An exposed loop tryptophan, with a histidine beside it, marks the site on this target, an archaeal Rieske domain-containing protein. The binder is an antibody Fv with a heavy chain (HC) and a light chain (LC), each numbered sequentially.

Target sequence: MPDEYVRVASTSEIPADKMKAVQYKSQQICLANIKGKFCAIKNTCTHLGGPLAQGKLEDHIVECPWHGSRFDLTTGEVRRGPAQTPEPVYEVKVEGTSILIRPK

Starting design: VH: QVQLQESGPGLVKPSETLSLTCTVSGGSMKKSIDSWIRQPPGKGLEWIGYITITGYSGYNPSLKSRVTISVDTSKKQFSLKLSSVTAADTAVYYCARVTFNPNDKKRNIWGQGTMVTVSS VL: QSALTQPASVSGSPGQSITISCTGTSSHEVFWDLVSWYQQHPGKAPKFMIYDVSNRASGVSNRFSGSKSGNTASLTISGLQAEDEADYYCSSEISPGTVAFGGGTKLTVL

Predicted complex (target, then binder):
């Protein structure tokens, strides 16, 4: 049932405590480096589609730049509205300097 | 500098479809929320709905069954269709765009409005 | 019937401060962190004044300020001037993605 892993970035592209929009097939993904651990959720805010990777990152929480909805990057769960629906989470695997992801 | 202009027929017959177009000039922002708002003469503002290029749309529940908002990115236009109109739909119709910039204030730009009268 | 209630009118004299309230009804969970305020002069389109409670839009005088408390948002205009005479509307989301405007407040400057 698991989808294939796809290489989306090198580890050097995303320094600690930074995040970047990457592509998994036709989907934009918010890929974040949280103190050396990489986490990935869909990049489109579930409120009105704001681009999460362009927002603010604090610990493992991303805040959408449009209306301030907050999501837990490790679980996809909403931490603050107006969004009410969790973000889909992606599994992340690091092989050498390559970051690979797939839907969880 | 972004500017919005409404266009369409100023007179619509009852039971027909009201159709308006908002033309956006200037602006290079890809991520915006495009809305329609109306104001009956002497009355307040009523939100009609919105559309985003990222695939989101939403409509005022009281109008939802009669409203479609669509976008044509190649022409830099978004439109409103309101079906089965009555005299209660007589209003000034505004289009508006909200744009976001990471290091700048939110912008919410309105067109000048266009009067639509529903009459036989 | 608007989900956001404003007084129909307020008045003040030049130089005074006035406050316009915007109160939610019990049937809606208003997203007060998203409240915006608009100014509308007769025959003109609404002008974006305040967003996200208290942020002034570009070019808006610091005489205009916004706040919220409980189920109410407020627009305060200090140093009232003749050109402030206009209709004022609050707006916010009353559910995710659903916007409502208040009924509007006519400000008269004496």
């Amino acid at each position: 049932m698991p989808d294939e892993y796809v290489r989306v970035a090198s580890t050097s592209e995303i320094p600690a405590d930074k995040m970047k929009a990457v592509q998994y097939k036709s989907q934009q993904i918010c890929l974040a480096n949280i103190k050396g651990k990489f986490c990935a959720i869909k990049n489109t805010c579930t409120h009105l589609g704001g681009p999460l990777a362009q927002g603010k990152l604090e610990d493992h929480i991303v805040e959408c730049p449009w209306h301030g909805s907050r999501f837990d990057l490790t679980t996809g769960e909403v931490r603050r509205g107006p969004a009410q629906t969790p973000e889909p989470v992606y599994e992340v695997k690091v092989e050498g300097t390559s970051i690979l992801i797939r839907p969880k | 500098q972004v500017q919005l202009q409404e266009s369409g027929p100023g007179l619509v017959k009852p039971s027909e479809t009201l159709s308006l177009t908002c033309t956006v000039s200037g602006g290079s922002m890809k991520k915006s929320i495009d809305s329609w708002i109306r104001q009956p003469p002497g009355k307040g503002l009523e939100w009609i709905g919105y559309i985003t290029i990222t695939g989101y749309s939403g409509y005022n529940p009281s109008l939802k069954s009669r409203v479609t908002i669509s976008v044509d990115t190649s022409k830099k236009q978004f439109s409103l269709k309101l079906s089965s109109v009555t005299a209660a739909d007589t209003a000034v119709y505004y289009c508006a765009r909200v744009t976001f910039n990471p290091n700048d204030k939110k912008r919410n730009i309105w067109g000048q409005g266009t009067m639509v009268t529903v009459s036989s | 019937q608007s989900a956001l209630t404003q007084p129909a009118s307020v008045s003040g004299s030049p130089g005074q401060s006035i406050t316009i309230s915007c109160t939610g009804t019990s049937s809606h969970e208003v997203f007060w962190d998203l409240v915006s305020w608009y100014q509308q002069h007769p025959g003109k389109a609404p002008k974006f004044m305040i967003y996200d409670v208290s942020n002034r839009a570009s070019g808006v005088s610091n005489r205009f300020s916004g706040s919220k408390s409980g189920n109410t948002a407020s627009l305060t205009i200090s140093g009232l001037q003749a050109e402030d005479e206009a209709d004022y509307y609050c707006s916010s989301e009353i559910s995710p993605g659903t916007v409502a405007f208040g009924g509007g407040t006519k400000l008269t400057v004496l």

All structures and effects here are computed from predicted models of the binding interface, not measured. Each mutant is made from and compared with the template, the best design so far.

## Three aromatic exchanges

What comes of combining HC Y to F at position 56, HC F to Y at position 100 and LC F to Y at position 31?

Computed binding goes down sharply. In the template, HC Y56 in CDR-H2 lies against target T44, H47, L48 and G49 and hydrogen-bonds to the C45 backbone. HC F100 in CDR-H3 meets target W66, and LC F31 in CDR-L1 meets target P82. Each edit adds or removes a hydroxyl, but without a reliable pose none can be singled out.

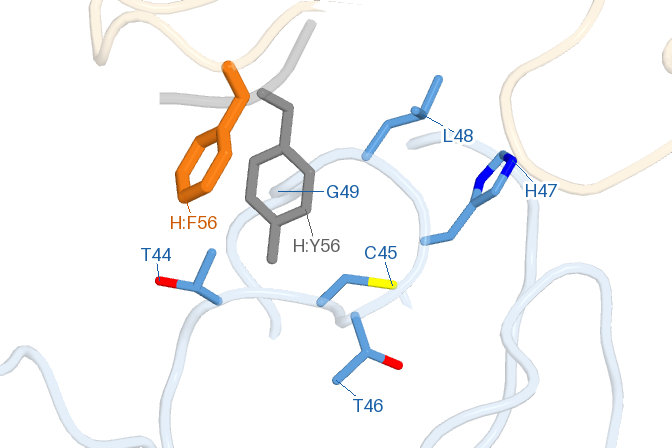
HC Y to F at position 56, overlaid on the template's pose, with the old side chain gray, the new one orange and target T44 to G49 blue. Only one of the repeated predictions is pictured each time, with dashes for its possible hydrogen bonds; the text goes by what most predictions agree on, which may be fewer bonds.

## Larger rings and a valine

How about HC Y to W at position 56, LC L to Y at position 34 and LC E to V at position 93?

The set is expected to hurt. LC L34 normally touches target H67 and P82, while LC E93 hydrogen-bonds to target H47, which a valine side chain cannot do. The mutant's placement is uncertain, and the larger rings may also contribute.

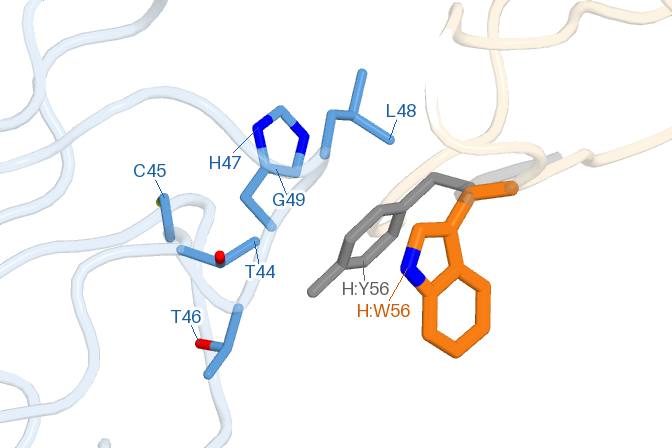
HC Y to W at position 56, overlaid on the template's pose near target T44 to G49.

## Histidine in CDR-L1

What does LC V to H at position 30 do?

Predicted binding is reduced. The valine has no steady target contact and the mutant cannot be placed confidently, so contacts do not explain the loss.

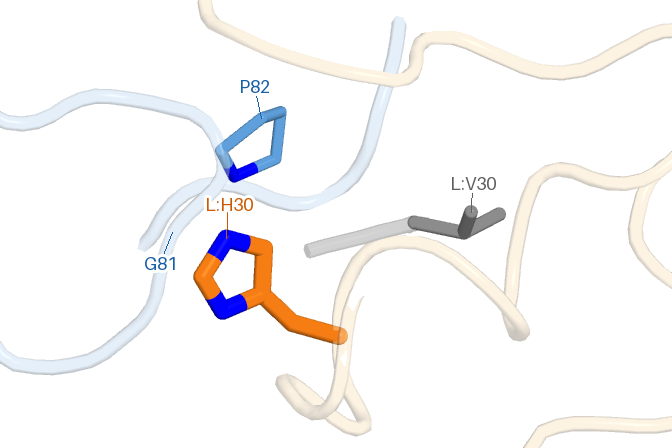
LC V to H at position 30, overlaid on the template's pose near target G81 and P82.

## Threonine in CDR-L3

How does LC G to T at position 97 fare?

It is computed to be unfavorable. The glycine only grazes target H47 and L48. A branched side chain might crowd this spot, though no dependable pose shows it.

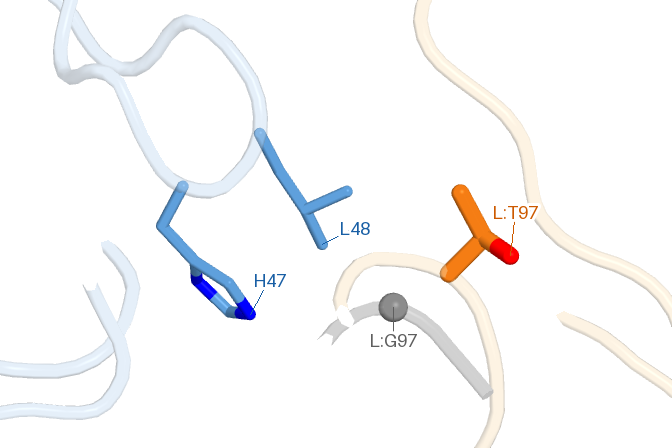
LC G to T at position 97, with target H47 and L48.

## The CDR-L1 tryptophan

What follows from LC W to G at position 32?

Computed binding goes down. The tryptophan makes no consistent target contact, and the mutant's pose is unresolved. The large ring may support the loop's shape.

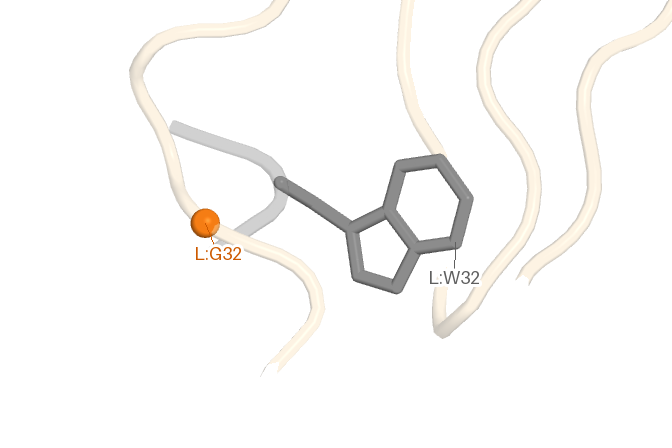
LC W to G at position 32, overlaid on the template's pose.

## Alanine in CDR-L3

What about LC G to A at position 97?

This is expected to hurt, and the pose is again uncertain. Since both alanine and threonine fall short, the loop beside target H47 and L48 may need glycine's small size or backbone freedom.

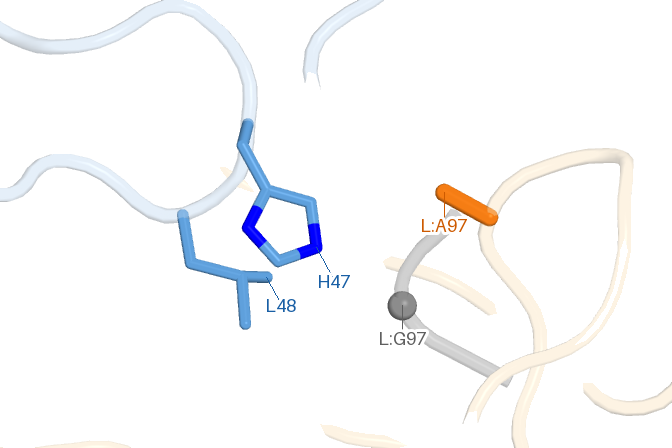
LC G to A at position 97, with target H47 and L48.

## The CDR-L3 proline

What is the effect of LC P to G at position 96?

Predicted binding is reduced. The proline rests on target Q84. Glycine offers less surface and may loosen the loop, but its contacts cannot be read reliably.

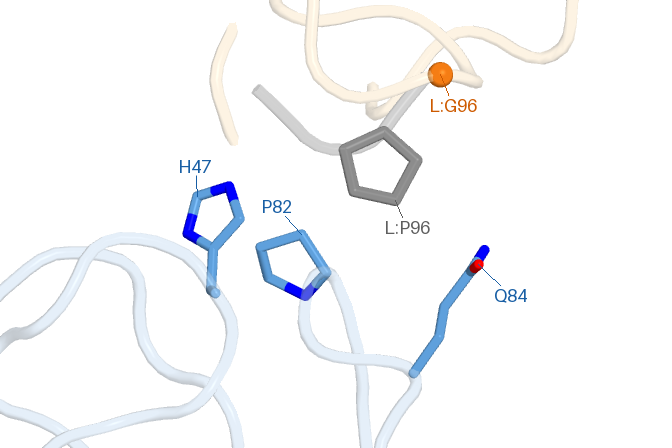
LC P to G at position 96, overlaid on the template's pose near target H47, P82 and Q84.

## Two serines and a tyrosine

What happens with HC F to S at position 100, LC E to S at position 93 and LC P to Y at position 96?

Together they are computed to be strongly unfavorable. The original residues meet target W66, H47 and Q84, respectively, and no trustworthy pose emerges. Serines may be too short to replace the ring and the carboxylate, although the effects cannot be separated.

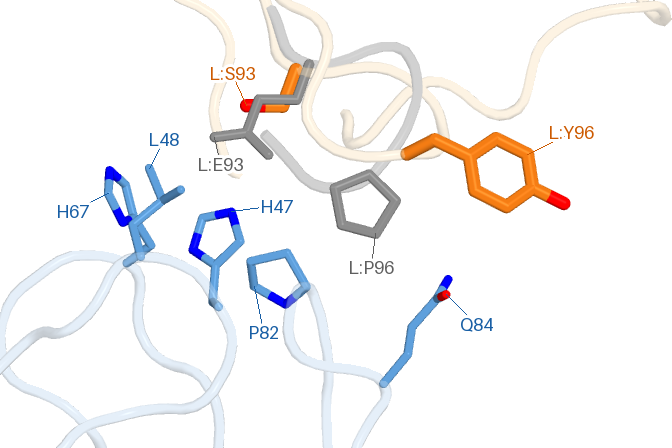
LC P to Y at position 96 and E to S at position 93, overlaid on the template's pose near target H47, P82 and Q84.

## Lysine in CDR-H2

How does HC Y to K at position 56 compare?

Computed binding goes up, and this mutant becomes the template. Tyrosine's broad packing and its bond to target C45 give way to hydrogen bonds with the backbone of target T46 and H47. HC I33 also gains contact with target L48. A flexible chain ending in an amine plausibly suits this loop's backbone carbonyls.

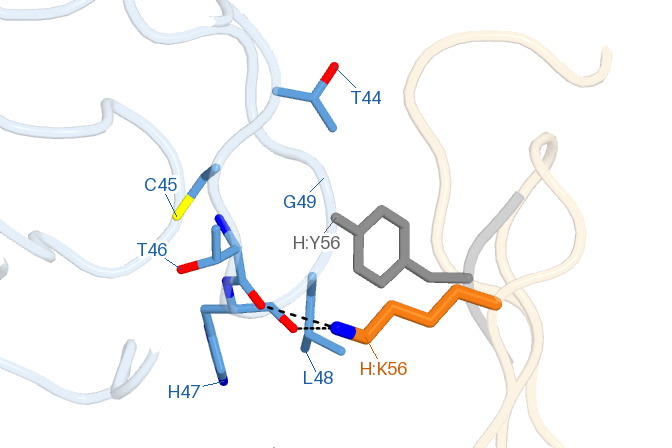
HC Y to K at position 56, with target T44 to G49.

## Histidine on the new template

With HC K56 in place, what does LC V to H at position 30 do?

Once more it is expected to hurt. Valine still lacks a steady contact and the mutant has no settled pose, so the preference holds on both templates without a clear cause.

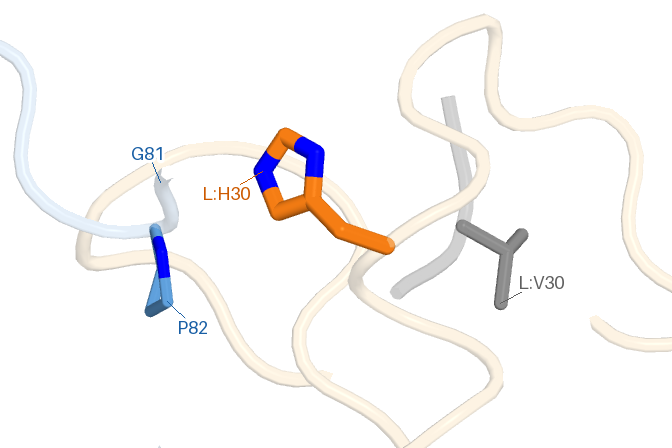
LC V to H at position 30, overlaid on the template's pose near target G81 and P82.

## Asparagine in CDR-H1

What results from HC K to N at position 31?

Predicted binding is improved, and the edit is carried forward. Both residues lie against target W66, where a short, neutral amide may fit better than a long, charged chain. Meanwhile HC K56 trades its backbone hydrogen bonds for packing against target L48, so those bonds appear dispensable.

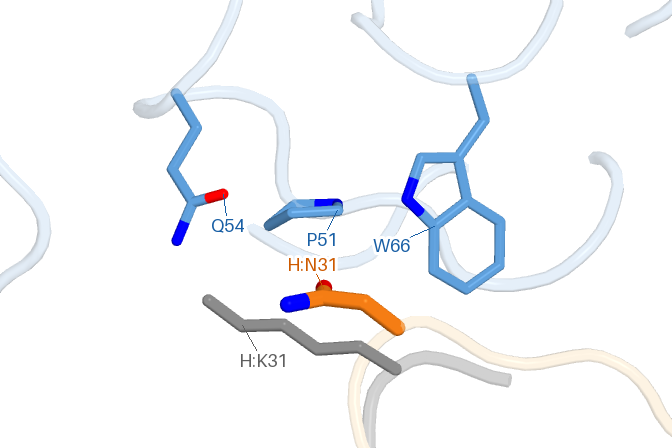
HC K to N at position 31, with target P51, Q54 and W66.

## Three tyrosines

What if HC N to Y at position 31 and HC K to Y at position 56 accompany LC L to Y at position 34?

Computed binding drops steeply. The template residues touch target W66, L48 and H67, respectively, while the mutant cannot be positioned with confidence. Both earlier gains are overwritten with bulkier residues, but no single edit can be blamed.

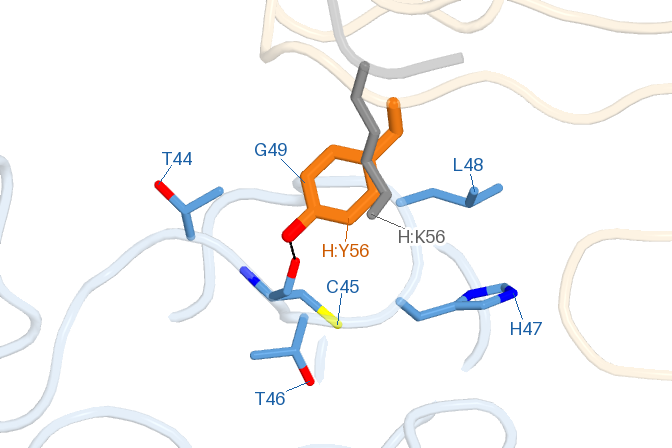
HC K to Y at position 56, with target T44 to G49.

## A charge reversal in CDR-L1

What does LC D to R at position 33 bring?

Predicted binding is greatly reduced. Aspartate has no steady target contact. Arginine hydrogen-bonds to the backbone of target G81, and LC E93 gains packing against target H47, but the new positive charge sits near target R80. Repulsion may outweigh the gains in this setting.

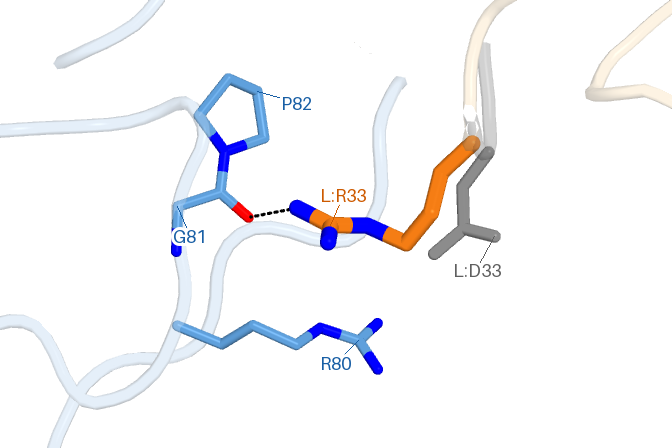
LC D to R at position 33, with target R80, G81 and P82.

## Threonine for proline

How about LC P to T at position 96?

Predicted binding is essentially unchanged, so the template stays. Proline's contacts with target P82 and Q84 are exchanged for threonine's with target H47. LC E93 also settles against H47, and HC N31 gains hydrogen bonds to target Q54 and W66. Gains and losses seem to balance.

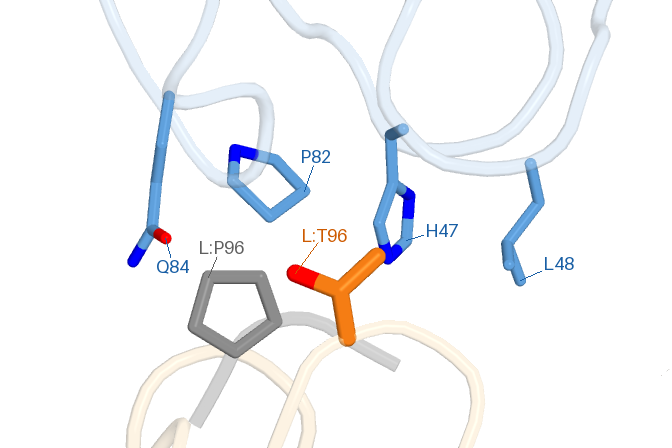
LC P to T at position 96, with target H47, L48, P82 and Q84.

## Tyrosine in CDR-H1

What does HC N to Y at position 31 do alone?

It is computed to be unfavorable. Tyrosine keeps the contact with target W66 and adds target P51, so lost packing is not the explanation. The position may simply prefer a compact polar residue.

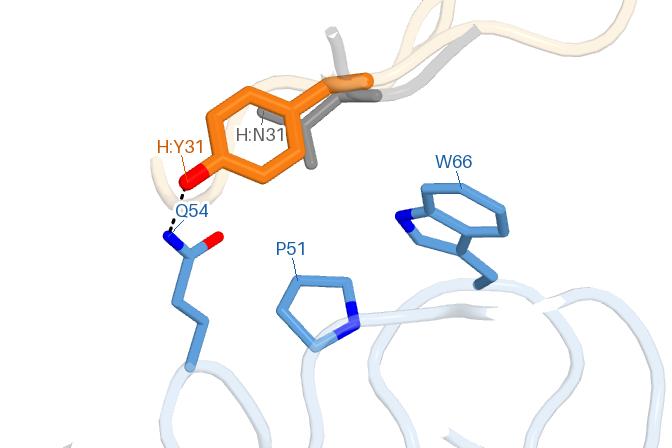
HC N to Y at position 31, with target P51, Q54 and W66.

## Edits across three loops

What comes of HC Y to F at position 50, LC D to R at position 33 and LC P to T at position 96?

Computed binding goes up, and all three edits are kept. HC F50 in CDR-H2 touches target L48 as the tyrosine does. LC R33 remains near the like charge of target R80, but now packs against it and hydrogen-bonds to the backbone of target H67 and G81. LC T96 replaces proline's packing with a hydrogen bond to target Q84. Elsewhere, HC N31 bonds to target Q54 and W66, LC E93 gains packing against target H47, and HC I33 loses target L48.

Alone, the arginine is strongly unfavorable and the threonine neutral, while the phenylalanine is untested. The combination may seat the arginine well enough to offset repulsion, but the credit belongs to the set.

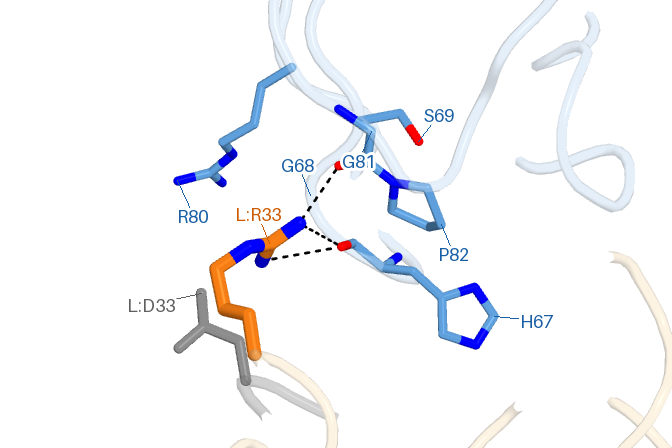
LC D to R at position 33, with target H67, R80, G81 and P82.

## What the target wants

The best design carries HC N31, F50 and K56 with LC R33 and T96. Its predicted binding is greatly improved over the start, and its interface is modelled with confidence.

Final design: VH: QVQLQESGPGLVKPSETLSLTCTVSGGSMKNSIDSWIRQPPGKGLEWIGFITITGKSGYNPSLKSRVTISVDTSKKQFSLKLSSVTAADTAVYYCARVTFNPNDKKRNIWGQGTMVTVSS VL: QSALTQPASVSGSPGQSITISCTGTSSHEVFWRLVSWYQQHPGKAPKFMIYDVSNRASGVSNRFSGSKSGNTASLTISGLQAEDEADYYCSSEISTGTVAFGGGTKLTVL

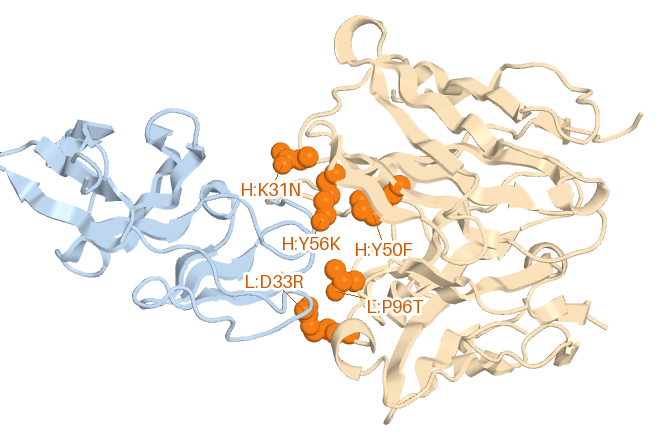
The final complex, with the target pale blue, the binder pale orange and side chains that differ from the start as orange spheres.

The predictions favor surrounding target W66 with HC I33, T52 and the aromatic F100, plus a compact hydrogen-bonding residue at HC position 31. Against target L48, they favor a ring at HC position 50 and a flexible lysine at HC position 56. Hydrophobic LC V30, F31 and L34 cover target P82, while polar LC E93 and T96 bond to target H47 and Q84. LC R33 reaches the target backbone, but is favored only alongside HC F50 and LC T96.

The predictions disfavor that arginine alone, histidine at LC position 30, glycine at LC position 32 or 96, alanine or threonine in place of LC G97, and tyrosine at HC position 31. Extra contacts do not always raise computed binding, and an edit's value can depend on the edits that accompany it.